# Designing a minibinder against a Synechococcus DUF1830 protein

The surface this binder covers is a stretch of beta strands and neighboring loops, where acidic and basic side chains sit among hydrophobic ones. It belongs to a DUF1830 domain-containing protein from an unclassified Synechococcus, and the 78-residue minibinder lays two helices across it.

Target sequence: MATCQYRNSRESLVVLRCVGADQHFQEKVIFPFESWCFDCPTGSRIDVWAHGISGVELLETLPADALRAHEP

Starting binder: SNNSSSMSKKELMARLMRLASSFIRHVRRKRKEGMSDKEIIKRVRKDLRGLLKNMAKKNGLDFEELRNEMVDFIMKNA

In silico complex, binder last:
């Protein structure tokens, strides 16, 4: 398990989806300039989506290791 | 009995409640910042369109009714 943090630096909301081992799944709406801290299995995949008038767009895909809450 | 849905009703309600909780906190913050409820509702309806449109379709729900119910619930509980 890893402790991760994501900060939405955009002026519009994003949806974060985390998928990992043992059917781990999390989904969270993150409003502009807010952060979310969460735990997930090591090796989890995190997708960040925009949800706007024009539809759904994948903004980025990150490994959980890239989002560790404590960075050196 | 046959369940052809990819998402159970319990899972759907849990997802809607988590979504509502996020919006309730957001509305409380916008009210504290001085935004009028009229403008907050306009923005929430816009945001919910992007979030609910596909979910309503996949689950055989009327999008407009779902959005109206969600907005009402969010504003009453903020």
């Amino acid at each position: 398990m890893a402790t991760c943090q994501y900060r939405n630096s955009r002026e519009s909301l994003v949806v974060l989806r985390c998928v990992g081992a043992d059917q781990h799944f999390q989904e969270k709406v993150i409003f502009p300039f807010e952060s979310w801290c969460f735990d997930c299995p090591t090796g989890s995949r995190i997708d960040v989506w925009a949800h706007g008038i024009s539809g759904v767009e994948l903004l980025e895909t990150l490994p959980a290791d890239a989002l560790r809450a404590h960075e050196p | 009995s046959n369940n052809s849905s990819s998402m159970s009703k319990k899972e759907l309600m849990a997802r809607l409640m988590r979504l509502a909780s996020s919006f309730i906190r957001h509305v409380r913050r916008k009210r504290k910042e001085g935004m009028s409820d009229k403008e907050i509702i306009k923005r929430v309806r816009k945001d919910l369109r992007g979030l609910l449109k596909n979910m309503a379709k996949k689950n055989g729900l009327d999008f407009e009714e779902l959005r109206n119910e969600m907005v009402d619930f969010i504003m009453k509980n903020a």

Every structure here, and every gain, loss or lack of change, is a computational estimate rather than a measurement.

At the start, binder helix 1 forms salt bridges from R15 to target E27 and from R29 to target E34. Its F23 and H26 rest on target F31, and R25 lies near target K28. On helix 2, D47 and L51 touch target L13, while G50 and L51 meet target H51. Each round mutates the parent, meaning the best design so far, and is compared with it.

## The hydrophobic contacts around target L13, V29 and F31

Round 1 combines S22A, R25S and L51W, and is predicted to be damaging. In the parent, binder S22 grazes target K28, V29 and F31, R25 sits near the like charge of K28, and L51 lies against target L13 and H51. The variant has no reliable pose. Tryptophan may be too bulky at 51, but the three changes cannot be separated.

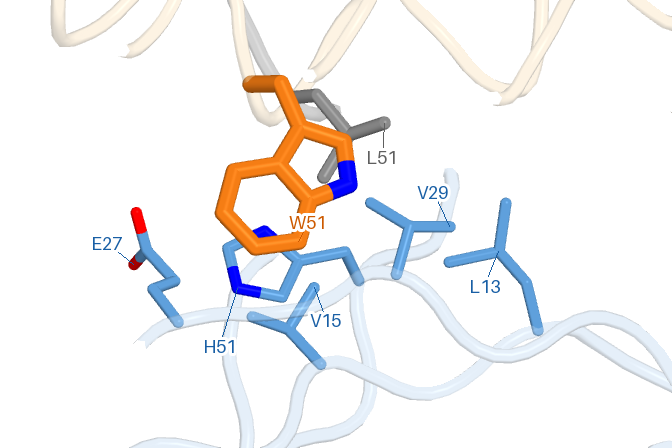
L51W overlaid on the parent pose near target L13, V29 and H51, with the old side chain gray, the new one orange and target residues blue. The close-ups each come from a single predicted structure, whose polar contacts are dashed; the description keeps to bonds found in a majority of the models.

In round 2, F23L alone is predicted to weaken binding. The parent's F23 rests on target F31, and with leucine the complex cannot be modelled confidently. Leucine is still hydrophobic, so the size and flat face of the ring probably matter.

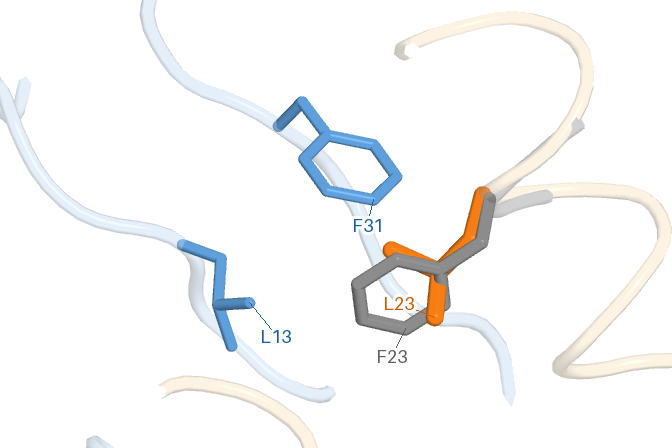
F23L overlaid on the parent pose, with target L13 and F31.

Round 3 brings L19W, F23V and G50N, a set also predicted to be damaging. Binder L19 only brushes target V29 in the parent, and G50 has a backbone hydrogen bond to target H51. No dependable pose emerges. Losing the F23 ring again is a plausible cause, though either other mutation could contribute.

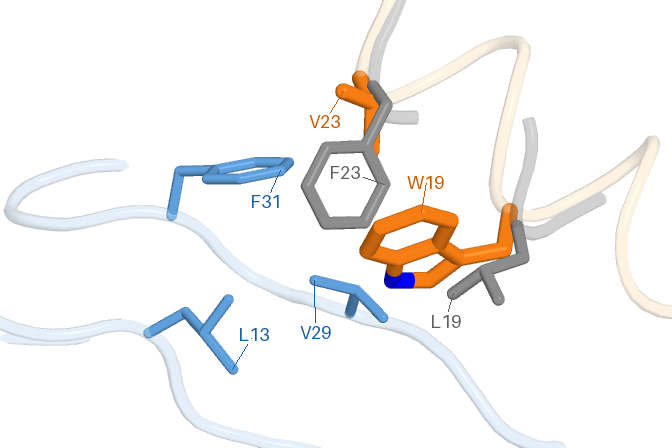
L19W and F23V overlaid on the parent pose, with target L13, V29 and F31.

## The charged strand at target E27 and K28

With R15Y in round 4, the binder is predicted to bind more weakly. Tyrosine cannot replace the salt bridge from arginine to target E27, and the variant's placement is uncertain. The starting design remains the parent.

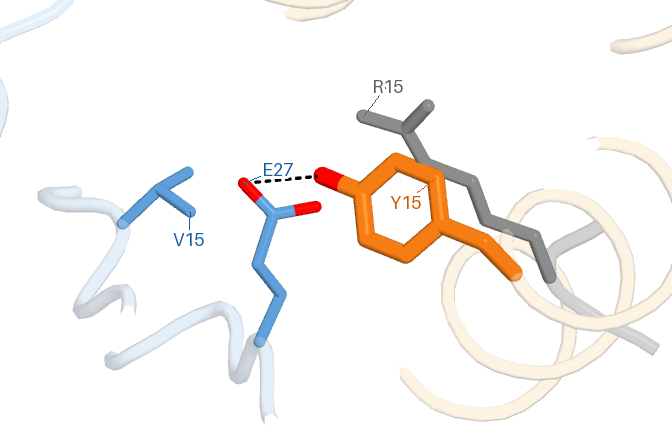
R15Y beside target V15 and E27.

Round 5 makes R25E, which is predicted to be strongly advantageous. Where arginine put a positive charge beside target K28, glutamate forms a salt bridge with it, so a likely repulsion becomes an attraction. The rest of helix 1 also engages more closely: R15 packs against target E27, R18 against target F25, and S22 hydrogen-bonds to the backbone of target V29. This design becomes the parent.

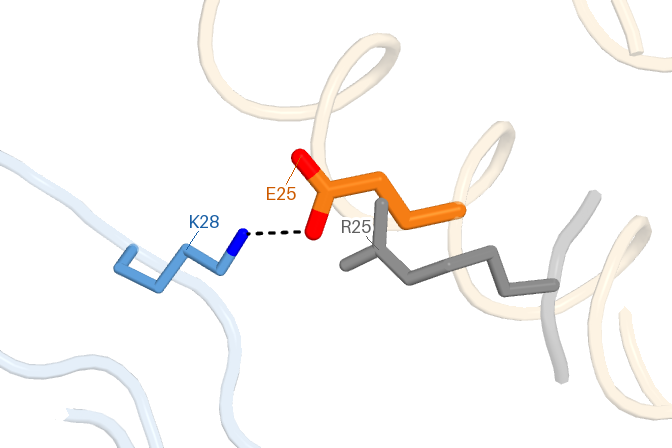
R25E beside target K28.

For round 6, E25D, R29G and L51F together are predicted to be severely damaging. They alter both the salt bridges to target K28 and E34 and the packing on target L13 and H51, and leave no trustworthy pose. Aspartate keeps the charge with less reach, while glycine deletes a charge and tends to destabilize helices. Any of the three could be responsible.

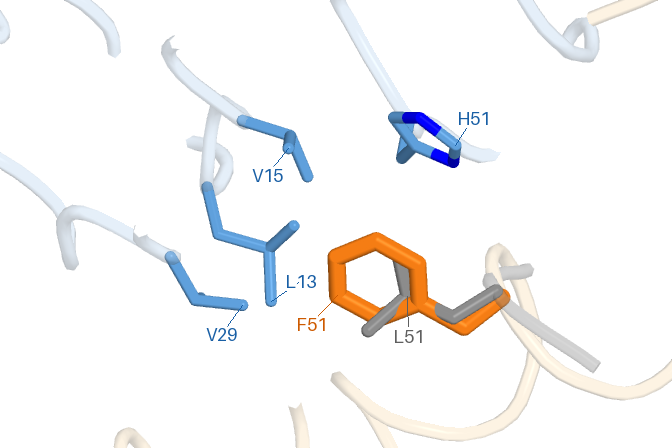
L51F beside target L13, V15, V29 and H51.

Round 7 tries R15Y on the new parent, and the variant is predicted to bind far more weakly. Tyrosine hydrogen-bonds to target R17 and removes a like-charge pairing with it, but gives up the salt bridge and packing with target E27. Binder L19 gains contact with target E27 and V29, and D47 with F31, while R18 leaves target F25 and L51 leaves L13. The E27 bridge appears to be worth more than relief from R17.

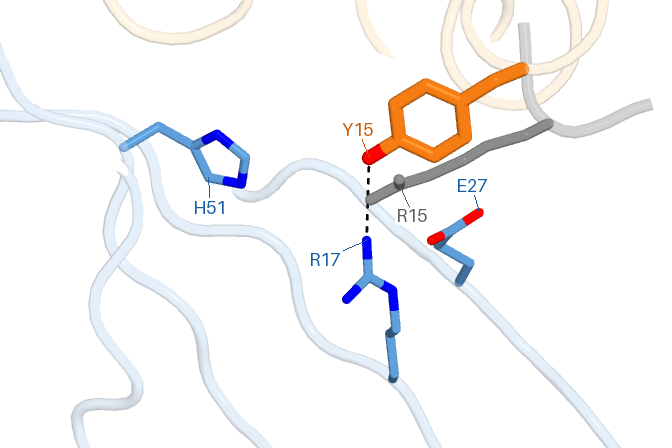
R15Y with target R17, E27 and H51.

S22D, in round 8, is predicted to be tolerated, with about the same outcome as the parent. Aspartate keeps serine's packing and backbone hydrogen bond at target V29, and adds packing and a salt bridge with K28. Binder R18, however, loses target F25. That loss may offset the gain, or a second acid may add little when E25 already pairs with the lysine. The mutation is not kept at this point.

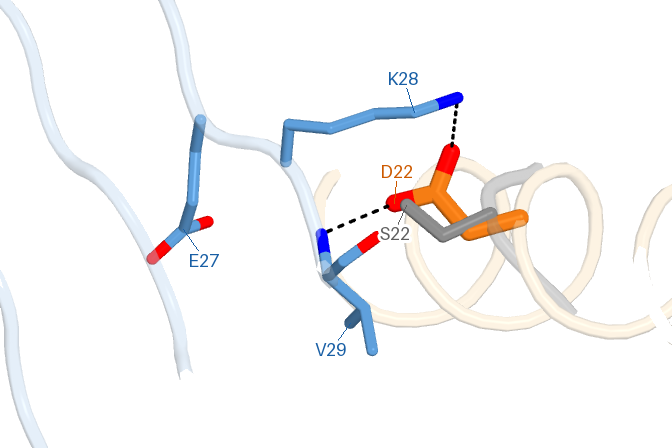
S22D with target E27, K28 and V29.

Round 9 introduces E25L, H26Y and D47E, for a large predicted loss of binding. The parent uses these positions to bridge to target K28 and to touch target F31 and L13, and the variant cannot be placed with confidence. Leucine certainly cannot form the salt bridge, but the effects of the larger side chains at 26 and 47 remain unresolved.

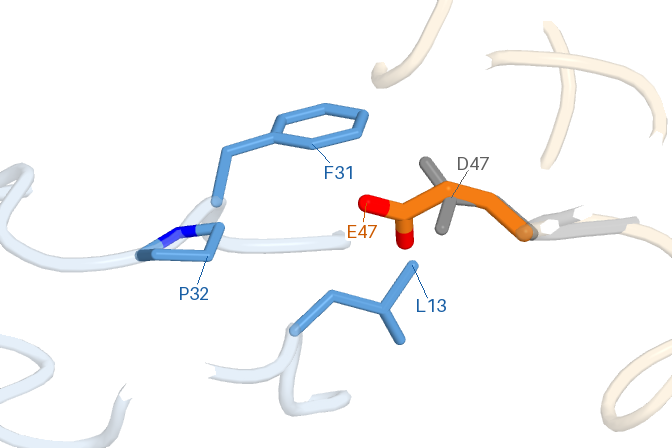
D47E overlaid on the parent pose, with target L13, F31 and P32.

The round 10 set, E25Q, R49F and K53S, is predicted to be very damaging. Glutamine hardly reaches target K28, and binder R15 loses its packing on target E27. Binder position 49 touches target I53 as either arginine or phenylalanine, and binder position 53 has no lasting contact either way. The missing charge at 25 is the likeliest explanation, although it is not tested alone.

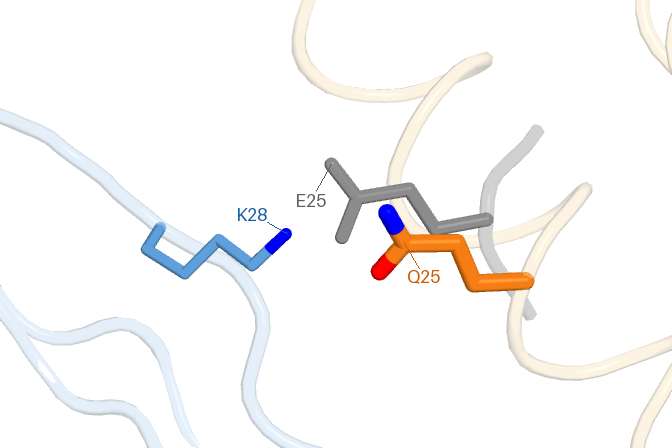
E25Q beside target K28.

## The patch around target W49 and V56, and the adjoining strand

Round 11 combines N3Y, S22D and G50F, and the result is predicted to bind much more tightly. In the binder's N-terminal loop, N3 has no stable contact, whereas Y3 lies against target V15, W49 and V56. On helix 2, G50 only skims target H51 and G52, whereas F50 packs against L13, A50, H51, G55 and V56. D22 again adds its bridge to target K28.

The pose shifts, costing the packing of binder R15 on target E27, F23 on V29 and L51 on H51. Since S22D was neutral alone, the two rings probably supply the gain by covering hydrophobic surface, but neither is isolated. All three mutations pass into the new parent.

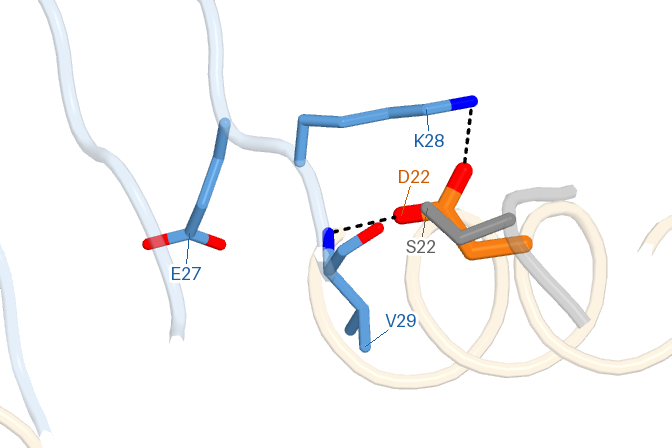
S22D with target E27, K28 and V29.

In round 12, Y3A, S4F and E25Q are predicted to be heavily damaging. Alanine retains only target W49 from the tyrosine's contacts, while F4 packs on target V56, which serine merely grazed. Q25 trades the K28 salt bridge for a hydrogen bond, and binder R18 loses target F25. A ring one position along does not rescue this combination, though the lost charge clouds the comparison.

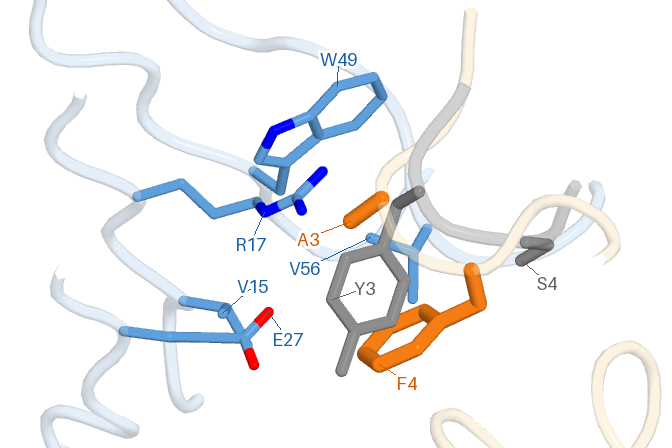
Y3A and S4F with target V15, W49 and V56.

Round 13 changes only D22Q, and predicted binding is far weaker. The parent's aspartate fits against target K28 and V29, bridging to the first and hydrogen-bonding to the backbone of the second. Glutamine yields no convincing pose. Because neutral serine served about as well as aspartate earlier, the extra length may matter as much as the lost charge.

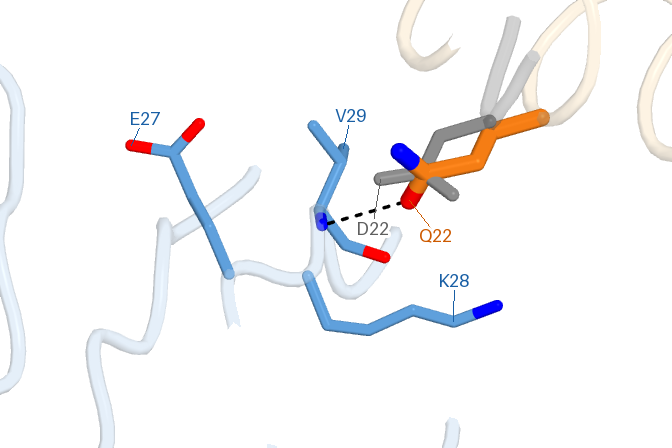
D22Q with target E27, K28 and V29.

R15Y returns in round 14 and is predicted to be strongly damaging on this parent too. The salt bridge to target E27 gives way to glancing contact with V15 and E27. Binder L19 gains target E27 and V29, and F23 gains V29, but R18 loses target F25 and F50 loses L13 and A50. The arginine seems to help position both helices.

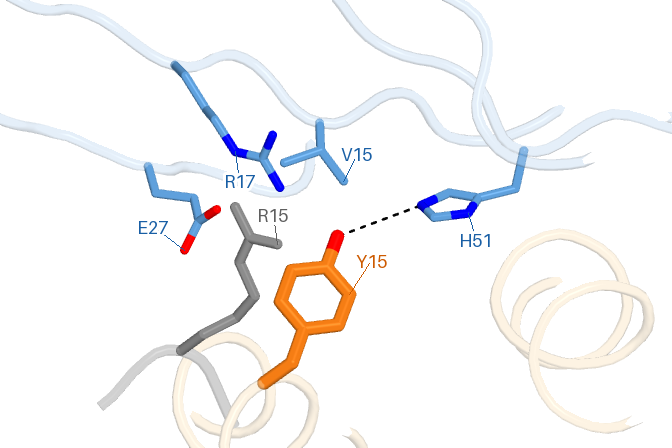
R15Y with target V15, R17, E27 and H51.

Round 15 makes R18H, D22V and N54Q, and the variant is predicted to bind much more weakly. In the parent, binder R18 packs on target F25 and bridges to E27, D22 holds target K28 and V29, and N54 hydrogen-bonds to the backbone of target S54. No reliable pose remains. Valine is nonpolar and histidine is short and mostly neutral, so both salt bridges are probably lost, but the blame cannot be divided.

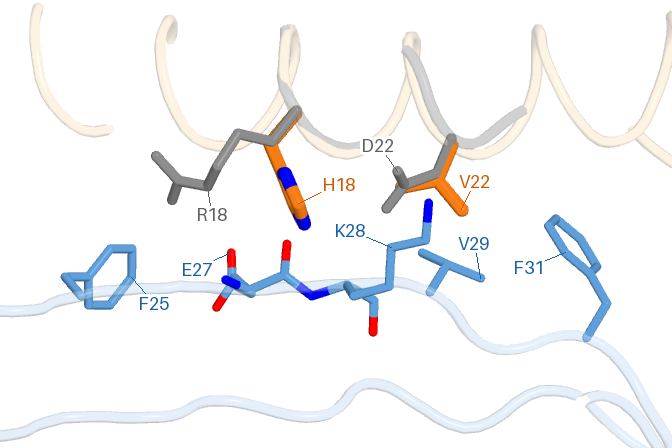
D22V and R18H overlaid on the parent pose, with target F25, E27, K28 and V29.

With R15L, R18K and F50L, round 16 is predicted to be highly damaging. L15 scarcely meets target E27. K18 replaces arginine's E27 bridge and F25 packing with a hydrogen bond to the E27 backbone, and sits near the like charge of target K28. L50 touches target H51, G52 and I53 instead of the broader patch under phenylalanine. Binder Y3 and L51 gain target H51, but Y3 leaves W49. Both the charge pairing and the aromatic packing change, so either could account for the drop.

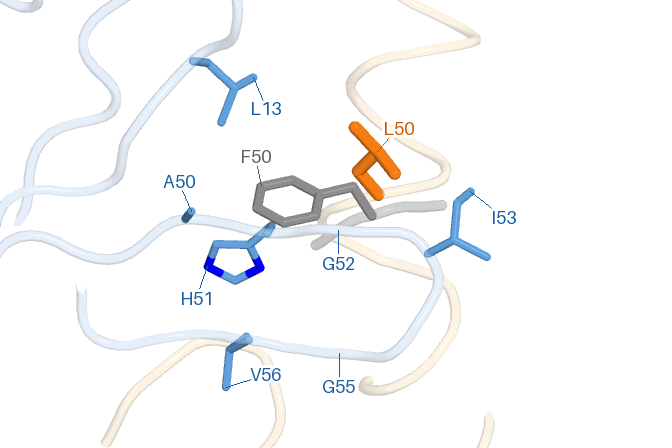
F50L with target L13, A50, H51, G52, I53, G55 and V56.

## The whole interface

The best design is the one from round 11, carrying N3Y, S22D, R25E and G50F. It has a confidently modelled interface and is predicted to bind far more tightly than the starting binder.

Final binder: SNYSSSMSKKELMARLMRLASDFIEHVRRKRKEGMSDKEIIKRVRKDLRFLLKNMAKKNGLDFEELRNEMVDFIMKNA

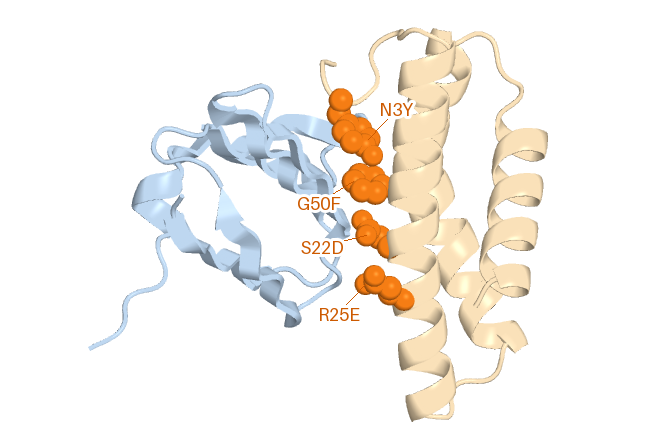
The final complex, with the target pale blue, the binder pale orange and side chains that differ from the start shown as orange spheres.

The predictions favor matching the target's charges along helix 1. The clearest case is glutamate at binder position 25, facing target K28. Arginine at 15 is favored opposite target E27, even with target R17 nearby, and R18 shares that partner. Position 22 suits a short polar side chain, serine or aspartate, that can hydrogen-bond to the backbone of target V29. Binder R29 pairs with target E34, though it is never tested alone.

Around those charges, the predictions favor aromatic packing: binder F23 on target F31 and, on joint evidence, Y3 on target V15, W49 and V56 together with F50 between target L13 and the segment from A50 to V56. They disfavor a positive charge beside target K28, tyrosine at 15, glutamine at 22 and leucine at 23. With less certainty, because those changes come in groups, they also argue against a neutral residue at 25, smaller side chains at 3 or 50, and bulky rings at 51.